Student: The target is a DUF6455 domain-containing protein from Paracoccaceae: MYGRKTLNRHAALMNRMAQVLGINLTERMIRGKISGEEWREAVVRCTNCSDPGECMHWLAEHAEAGTDPNARPVAEAPSYCTNKMMMARLRRQITEEELTEDLMPENVAEGEGDGYPGKC

The starting nanobody, numbered sequentially, is: QVQLVQSGGGLVQAGGSLRLSCAASVRISSIDTMGWYRQAPGKQRELVADITSDGSTNYADSGKGRFTISRDNAKNTVYLQMNRLKPEDTAVYYCHALTLGYDPDLAWGQGTQVTVSS

Predicted structure:
């Protein structure tokens, strides 16, 4: 088990990966789309990656996607990323929310009868 | 635990400007993301703008082109410059700070009222 320094370094790598993929992790956490427990589990998975050097090289190659607001985000995490499925889920949720915002007229806000907020 | 102290709100006429400030109890170079959310009466809290430690900014459409977020590491403070204010900008503005270590730390400021009169 790696110590706190190693865990924090991998948390930083995951944040850089999310930025490259167009995921605002702060916003995801504020909206409750990733819990603190789920985040900690993901960091531990990242420490189990067999090639963090390859990950850092990949992030450097795609750094513009993470720092240039005009660049398109990268579509997927590298195949070796132990958190590829979590990142894909978060990206899919964001895409679905953007489509819902465009298609969500005020009439959905009256979702009476069921007590549900309507959709996702 | 990071503490955030806000200042700079108030009452302003439409078309006017305000600058909001958010001072942190720790060096902001060690905070991964700082920014602002707002909440108007009867509405959901919404993102206004945020800025990462590397300087990347993100703006909601509602304020894009009118609002500018910036940071001053020497003063441990993030600023939101709001220009050409409209009555629909009336809300309580909350700054936030997130540190994404293994143990995430999310902090909120106390909130400041911004009221834009026509």
């Amino acid at each position: 088990m790696y110590g706190r320094k190693t865990l924090n370094r991998h948390a930083a790598l995951m944040n850089r990966m999310a930025q490259v993929l167009g995921i605002n992790l702060t916003e995801r956490m504020i909206r409750g789309k990733i819990s603190g427990e789920e985040w900690r589990e993901a960091v531990v998975r990242c420490t189990n990656c067999s090639d963090p050097g390859e990950c850092m090289h990949w992030l450097a190659e795609h750094a513009e996607a993470g720092t240039d607001p005009n660049a398109r985000p990268v579509a997927e995490a590298p195949s070796y990323c132990t958190n590829k499925m979590m990142m894909a889920r978060l990206r899919r949720q964001i895409t679905e929310e953007e489509l819902t915002e465009d298609l969500m007229p005020e009439n959905v806000a009256e979702g009476e009868g069921d007590g549900y907020p309507g959709k996702c | 635990q990071v503490q955030l102290v806000q200042s700079g709100g108030g009452l302003v006429q439409a078309g006017g400007s305000l600058r909001l400030s958010c001072a942190a109890s720790v060096r902001i170079s060690s905070i991964d993301t700082m920014g602002w959310y707002r909440q108007a009466p009867g509405k959901q809290r919404e993102l206004v703008a945020d800025i990462t430690s590397d300087g990347s900014t993100n703006y909601a459409d509602s304020g894009k082109g009118r609002f500018t977020i910036s940071r001053d590491n020497a003063k441990n403070t993030v600023y939101l410059q709001m220009n050409r204010l409209k009555p629909e900008d009336t809300a309580v503005y909350y700054c936030h700070a997130l540190t994404l270590g293994y143990d995430p730390d999310l902090a909120w400021g106390q909130g400041t009222q911004v009221t834009v009169s026509s």

Tutor: All the structures and binding effects we discuss come from prediction, with no laboratory measurement behind them.

Student: Is Asp54His + His96Leu predicted to gain or lose affinity?

Tutor: Neither, so the starting design remains the incumbent. In CDR2, Asp54 only grazes target Gln19 and Thr67, and histidine finds no steady partner. In CDR3, His96 rests against target Ile30, while leucine just brushes it and Thr26. The binder shifts, losing Leu106's contact with target Ile30 but gaining a salt bridge from Asp103 to target Arg40, which may compensate.

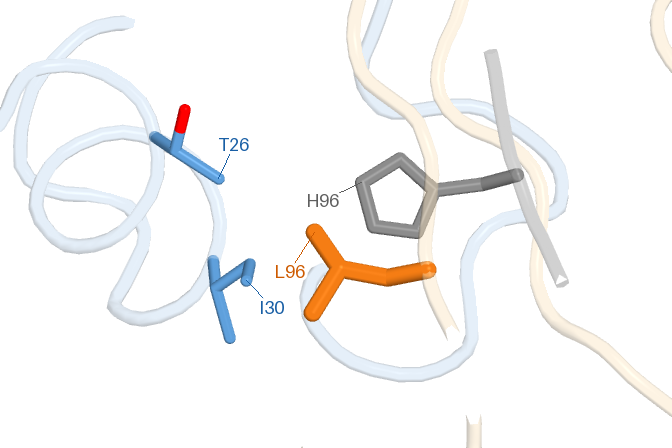
His96Leu beside target Thr26 and Ile30, with the old side chain gray, the new one orange and target residues blue. Dashes in these pictures mark polar contacts in a single prediction; the description keeps to bonds found in a majority of the models.

Student: How does Gly101Leu fare against the incumbent?

Tutor: Worse, in the prediction, so it is dropped. Gly101 in CDR3 hydrogen-bonds through its backbone to target Trp39. Leucine loses that bond and only skims target Arg4 and Arg40. The binder settles differently, making some new contacts but pulling its Thr33 off target Thr26. In this setting, the loop seems to accommodate the added bulk poorly.

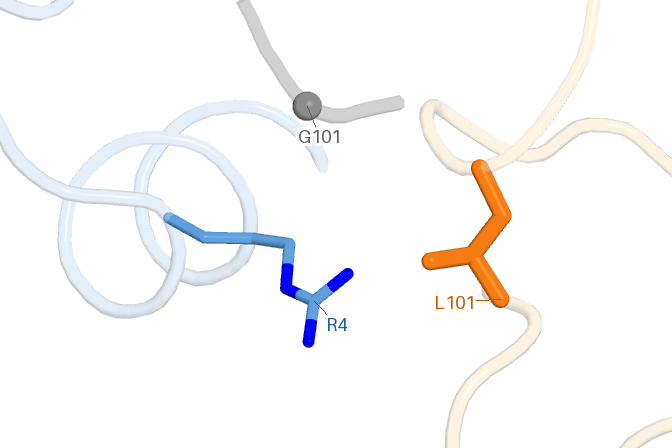
Gly101Leu near target Arg4, with the old binder laid onto the new pose.

Student: Does Tyr102Leu + Pro104Ser leave predicted binding better or worse?

Tutor: Far worse. Tyr102 in CDR3 lies against target Leu7, Arg40 and Val43, with a backbone hydrogen bond to Asn8, while Pro104 sits on target Met29 and Trp39. The variant has no reliable docking position. Losing a broad aromatic ring or a rigid, nonpolar proline could each be responsible.

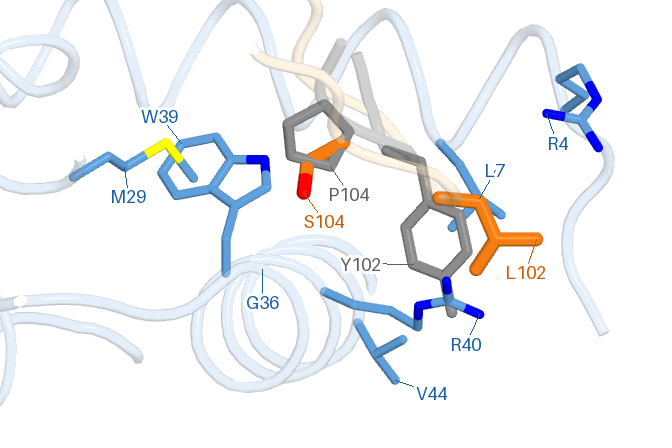
Tyr102Leu + Pro104Ser among target Leu7, Met29, Trp39 and Arg40.

Student: True or false: Tyr102Trp + Asp103Pro makes a weaker predicted binder.

Tutor: True, much weaker, and its placement is uncertain. Tryptophan stays aromatic but may be too large for tyrosine's site. Proline removes the charge behind Asp103's salt bridge to target Arg4 and restricts the CDR3 backbone. Their effects cannot be separated.

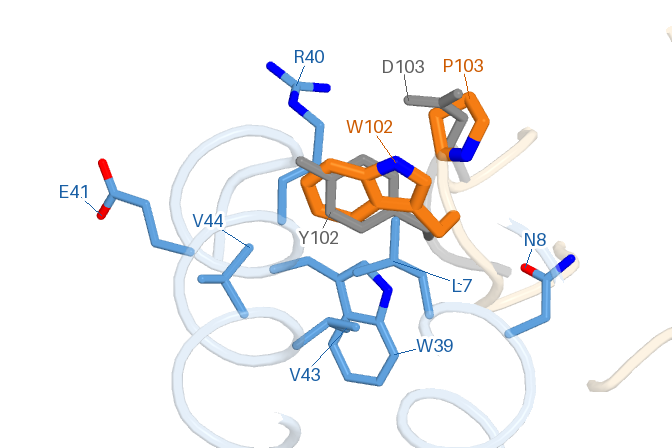
Tyr102Trp + Asp103Pro near target Leu7, Asn8, Arg40 and Val43.

Student: Does Ser56Asp + Tyr102Gly gain or lose affinity?

Tutor: It is predicted to lose a great deal. Ser56 in CDR2 lightly touches target Gly66 and Thr67, and aspartate makes no lasting contact. Gly102 keeps the backbone bond to target Asn8, but the ring's packing is gone, and the shifted binder loses Leu100's contact with target Asn15. The missing ring is the likelier cause, suggesting that the backbone bond alone is insufficient.

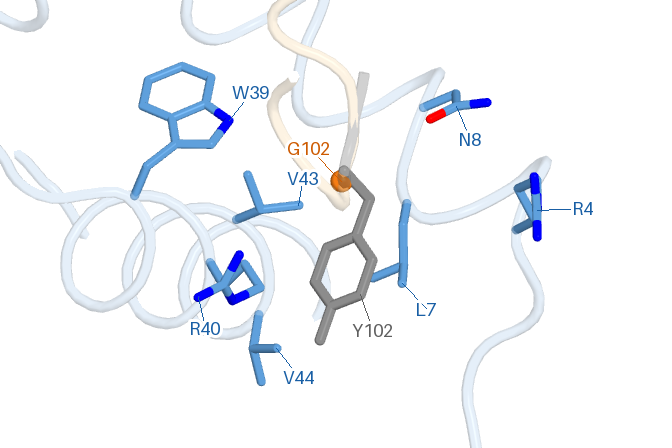
Tyr102Gly beside target Leu7, Asn8, Arg40 and Val43.

Student: How does Leu98Gln + Tyr102Lys compare with the incumbent?

Tutor: It fares far worse, with no dependable predicted pose. Leu98 in CDR3 packs against target Thr26 and Met29, and glutamine makes that spot polar. Lysine replaces the flat ring with a flexible chain, bringing positive charge near target Arg40. Either could hurt.

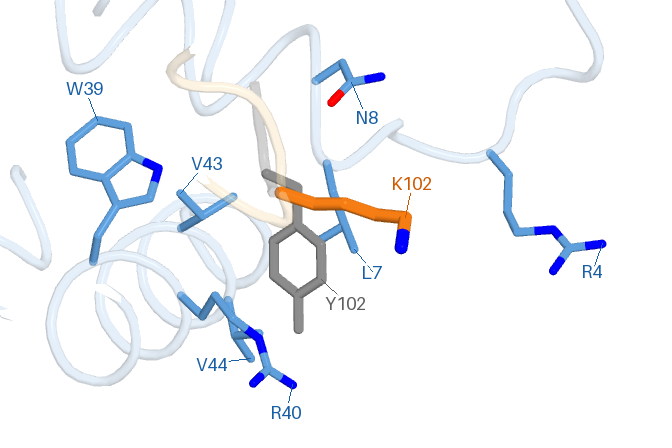
Tyr102Lys near target Arg4, Leu7, Arg40 and Val43.

Student: Is predicted binding better or worse with Asp54Asn + Leu100Phe?

Tutor: Better, and this becomes the incumbent. Leu100 in CDR3 nestles among target Asn15, Leu25, Met29 and Trp39. Phenylalanine keeps those contacts and also reaches Thr26, while the binder's Asp103 adds a salt bridge to target Arg40. Asn54 stays as peripheral as aspartate was. Fuller packing in a largely nonpolar hollow is a plausible explanation, though removing the charge at 54 could contribute.

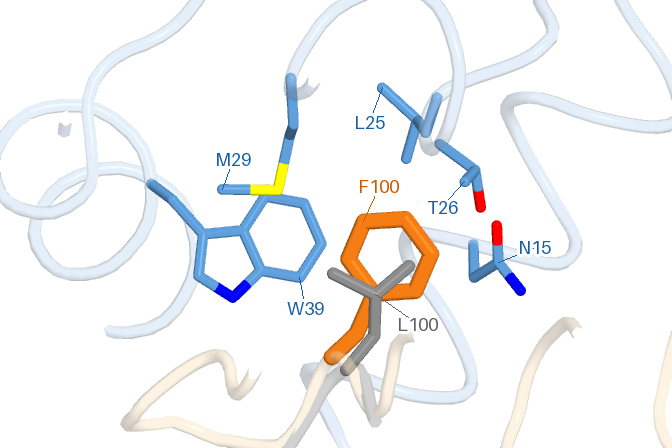
Leu100Phe among target Asn15, Leu25, Thr26, Met29 and Trp39.

Student: True or false: Leu98Asn + Tyr102Asp weakens binding.

Tutor: True, sharply so in the prediction, which cannot place the binder with confidence. Leu98 was resting on target Thr26, and Tyr102 on target Leu7, Arg40 and Val43. Both become short and polar. Aspartate might in principle pair with an arginine, but it offers little to leucine or valine.

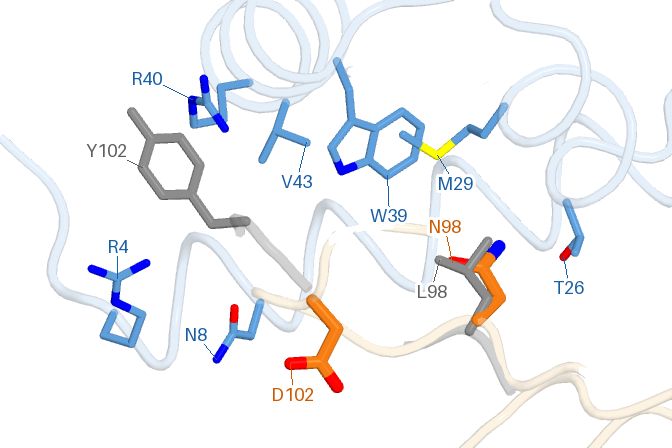
Leu98Asn + Tyr102Asp near target Thr26, Arg40 and Val43, with the variant laid onto the earlier design's pose.

Student: Does Gly101Leu + Asp103Glu gain or lose affinity?

Tutor: It gains predicted affinity and takes over as incumbent. This time Leu101 preserves the backbone bond to target Trp39 and adds packing against Asn8. Glu103 bridges to target Arg4 but not Arg40, and a shift brings the binder's Tyr102 against that same Arg4. Leucine hurt earlier, so its value apparently depends on context, perhaps the longer glutamate or the Phe100 now beside it.

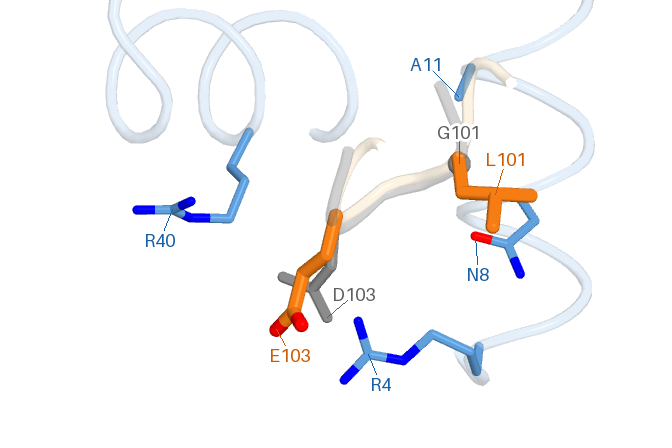
Gly101Leu + Asp103Glu near target Arg4, Asn8, Ala11 and Arg40.

Student: How does Thr33Leu fare?

Tutor: Far worse by prediction, with no trustworthy pose. Thr33 in CDR1 both touches and hydrogen-bonds to target Thr26. Leucine is bulkier and its side chain cannot make that bond, so this site probably needs something compact and polar.

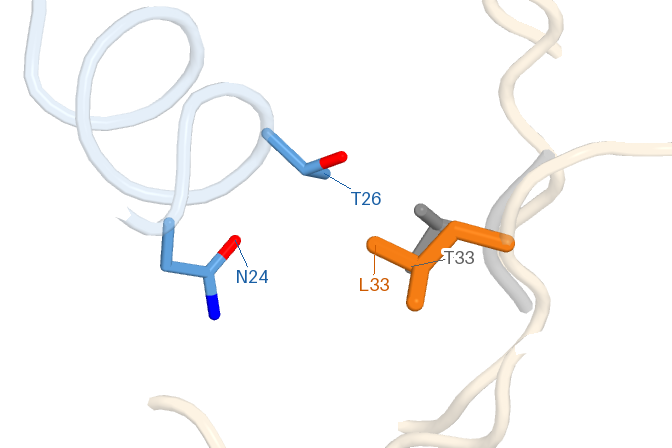
Thr33Leu beside target Asn24 and Thr26.

Student: Does Thr33Asn leave binding better or worse?

Tutor: Better in the prediction, making it the new incumbent. Asparagine retains both the packing and the hydrogen bond with target Thr26, while the binder's Tyr102 loses its contact with target Arg4. The amide fits the apparent need for polarity, but the contacts do not explain why it beats threonine.

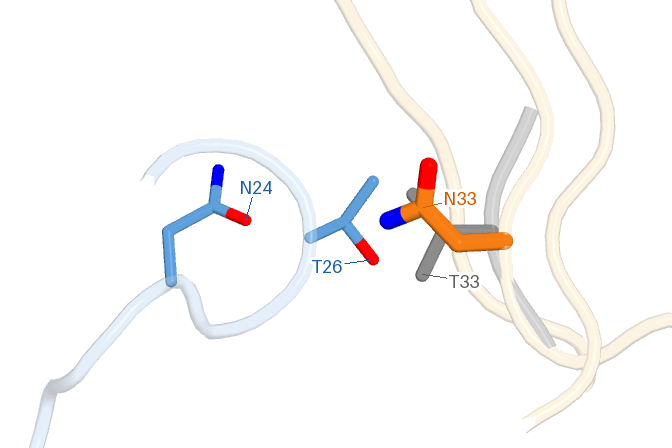
Thr33Asn beside target Asn24 and Thr26.

Student: True or false: Asp50Phe + Phe100Trp makes a weaker binder.

Tutor: True, it is predicted to be far weaker. Asp50 in CDR2 hydrogen-bonds to target Asn24, whereas phenylalanine merely grazes Asn24 and Glu27. Trp100 still occupies the hollow and hydrogen-bonds to target Thr26. But the binder moves, and its His96, Leu106 and Trp108 all leave target Ile30. The added bulk at either position may pry that patch apart.

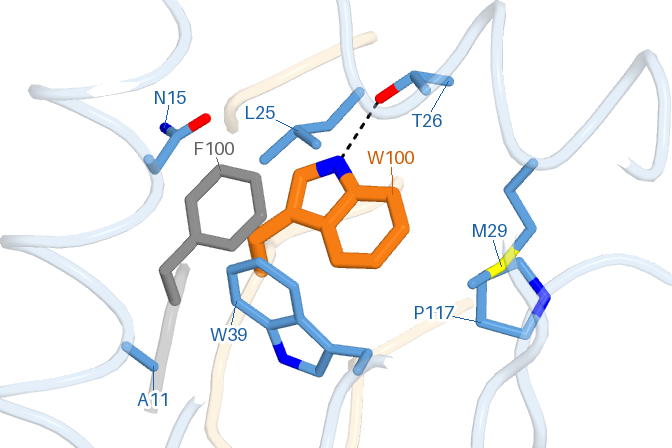
Phe100Trp among target Asn15, Leu25, Thr26, Met29 and Trp39.

Student: Does Leu98Asn + Tyr102Leu gain or lose affinity?

Tutor: It loses heavily in the prediction. Asn98 keeps touching target Thr26 and adds a hydrogen bond, but the binder's Asn33 loses its own bond there, and His96 leaves target Ile30. Leu102 holds on to target Asn8, Arg40 and Val43, yet gives up tyrosine's contact with Leu7 and its backbone bond to Trp39. A new hydrogen bond need not be a net gain.

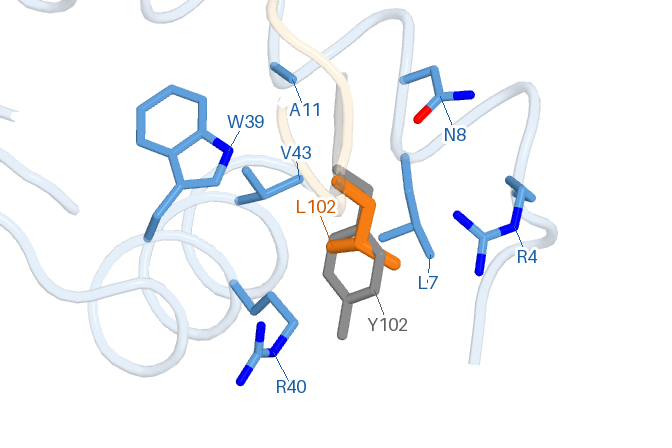
Tyr102Leu near target Leu7, Asn8, Trp39, Arg40 and Val43.

Student: How does Tyr102Pro fare against the incumbent?

Tutor: Far worse, and no convincing pose is predicted. Proline removes the aromatic ring that covers target Leu7, Arg40 and Val43. It also lacks a backbone NH and constrains the loop just where it bonds to target Asn8 and Trp39. As a lone substitution, it shows that this position matters in itself.

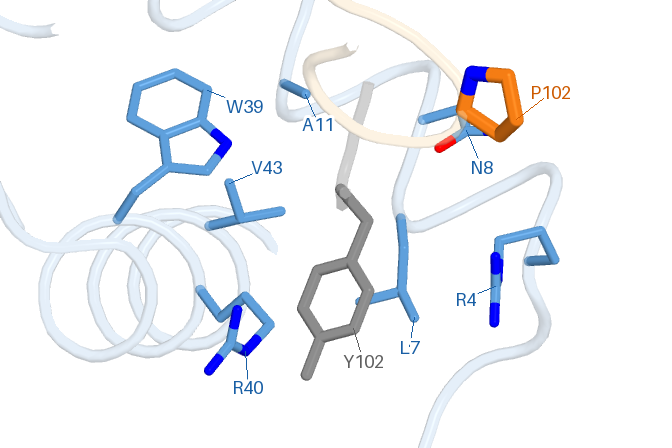
Tyr102Pro near target Leu7, Asn8, Trp39 and Val43, with the variant laid onto the earlier design's pose.

Student: Is binding better or worse with Ser56His + Phe100His?

Tutor: It is predicted to be worse. His56 trades serine's faint contacts for packing on target Pro69. His100 hydrogen-bonds to target Thr26 but no longer reaches Trp39, and the binder's Asn33 loses its bond to the threonine. A smaller, more polar ring may suit the hollow less well, though His56 could share the blame.

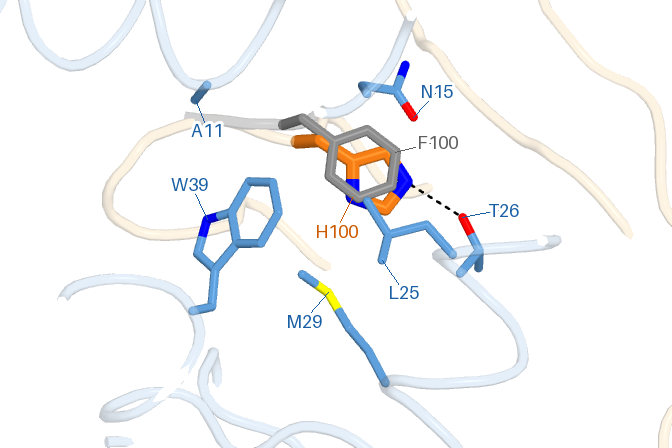
Phe100His among target Asn15, Leu25, Thr26, Met29 and Trp39.

Student: True or false: Phe100Leu + Glu103Asp weakens predicted binding.

Tutor: True, by a wide margin, although both are the starting residues. Leu100 loses phenylalanine's contact with target Thr26, and the pose shifts. Asp103 forms salt bridges to target Arg4 and Arg40, which Glu103 only brushes in the incumbent, yet these do not rescue it. Leu101 again does poorly between Leu100 and Asp103, which suggests that these neighbors work as a unit.

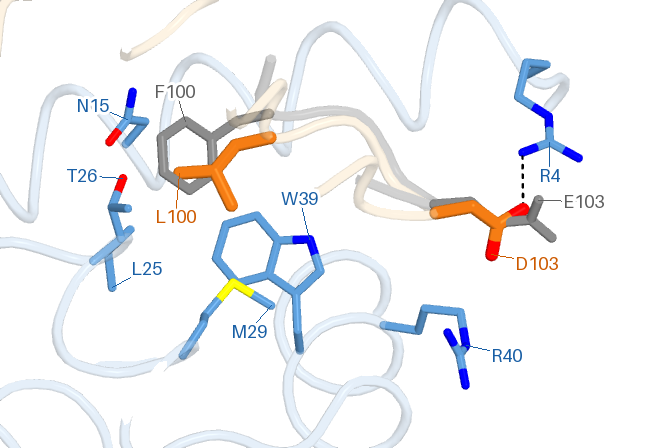
Phe100Leu + Glu103Asp near target Arg4, Thr26, Trp39 and Arg40.

Student: Does Ser56Thr gain or lose affinity?

Tutor: Neither, as predicted affinity barely moves, and the incumbent stays. Where serine hardly touches, threonine hydrogen-bonds to the backbone of target Gly66 and Thr67 and packs against the latter. Bonds at this edge may do little more than replace bonds to water.

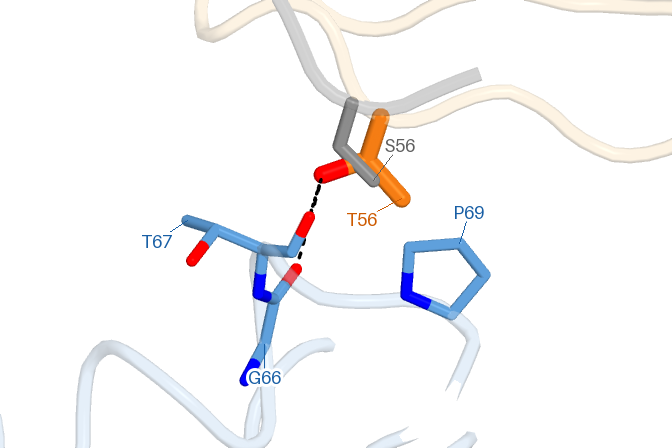
Ser56Thr beside target Gly66, Thr67 and Pro69.

Student: Which design comes out best overall?

Tutor: The one carrying Thr33Asn + Asp54Asn + Leu100Phe + Gly101Leu + Asp103Glu. It is predicted to bind far better than the start, with a confidently modelled interface.

Its sequence is: QVQLVQSGGGLVQAGGSLRLSCAASVRISSIDNMGWYRQAPGKQRELVADITSNGSTNYADSGKGRFTISRDNAKNTVYLQMNRLKPEDTAVYYCHALTFLYEPDLAWGQGTQVTVSS

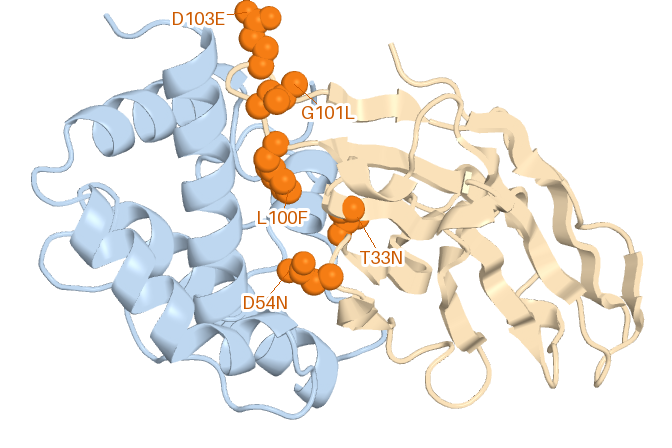
The whole final complex, with the target pale blue, the binder pale orange and side chains that differ from the start as orange spheres.

Student: What does this target want from a binder?

Tutor: The predictions favor a CDR3 that lays nonpolar and aromatic side chains against the target's helices. Phe100 fills the hollow around target Leu25, Met29 and Trp39, with Pro104 alongside. Tyr102 covers target Leu7, Arg40 and Val43, and its backbone bonds to Asn8 and Trp39. Leu101 is favored in company with Phe100 and Glu103.

The predictions also favor compact polar partners, Asn33 for target Thr26 and Asp50 for target Asn24. Leu98 rests on target Thr26, while His96, Leu106 and framework Tyr37 and Trp108 gather around target Ile30.

They argue against replacing Tyr102 or putting leucine at 33. More tentatively, since these changes came in pairs, they disfavor polar residues at 98, a bulky ring at 50, and tryptophan or histidine at 100. Positions 54 and 56 seem to offer little, and extra hydrogen bonds or salt bridges do not appear to repay lost packing at the center.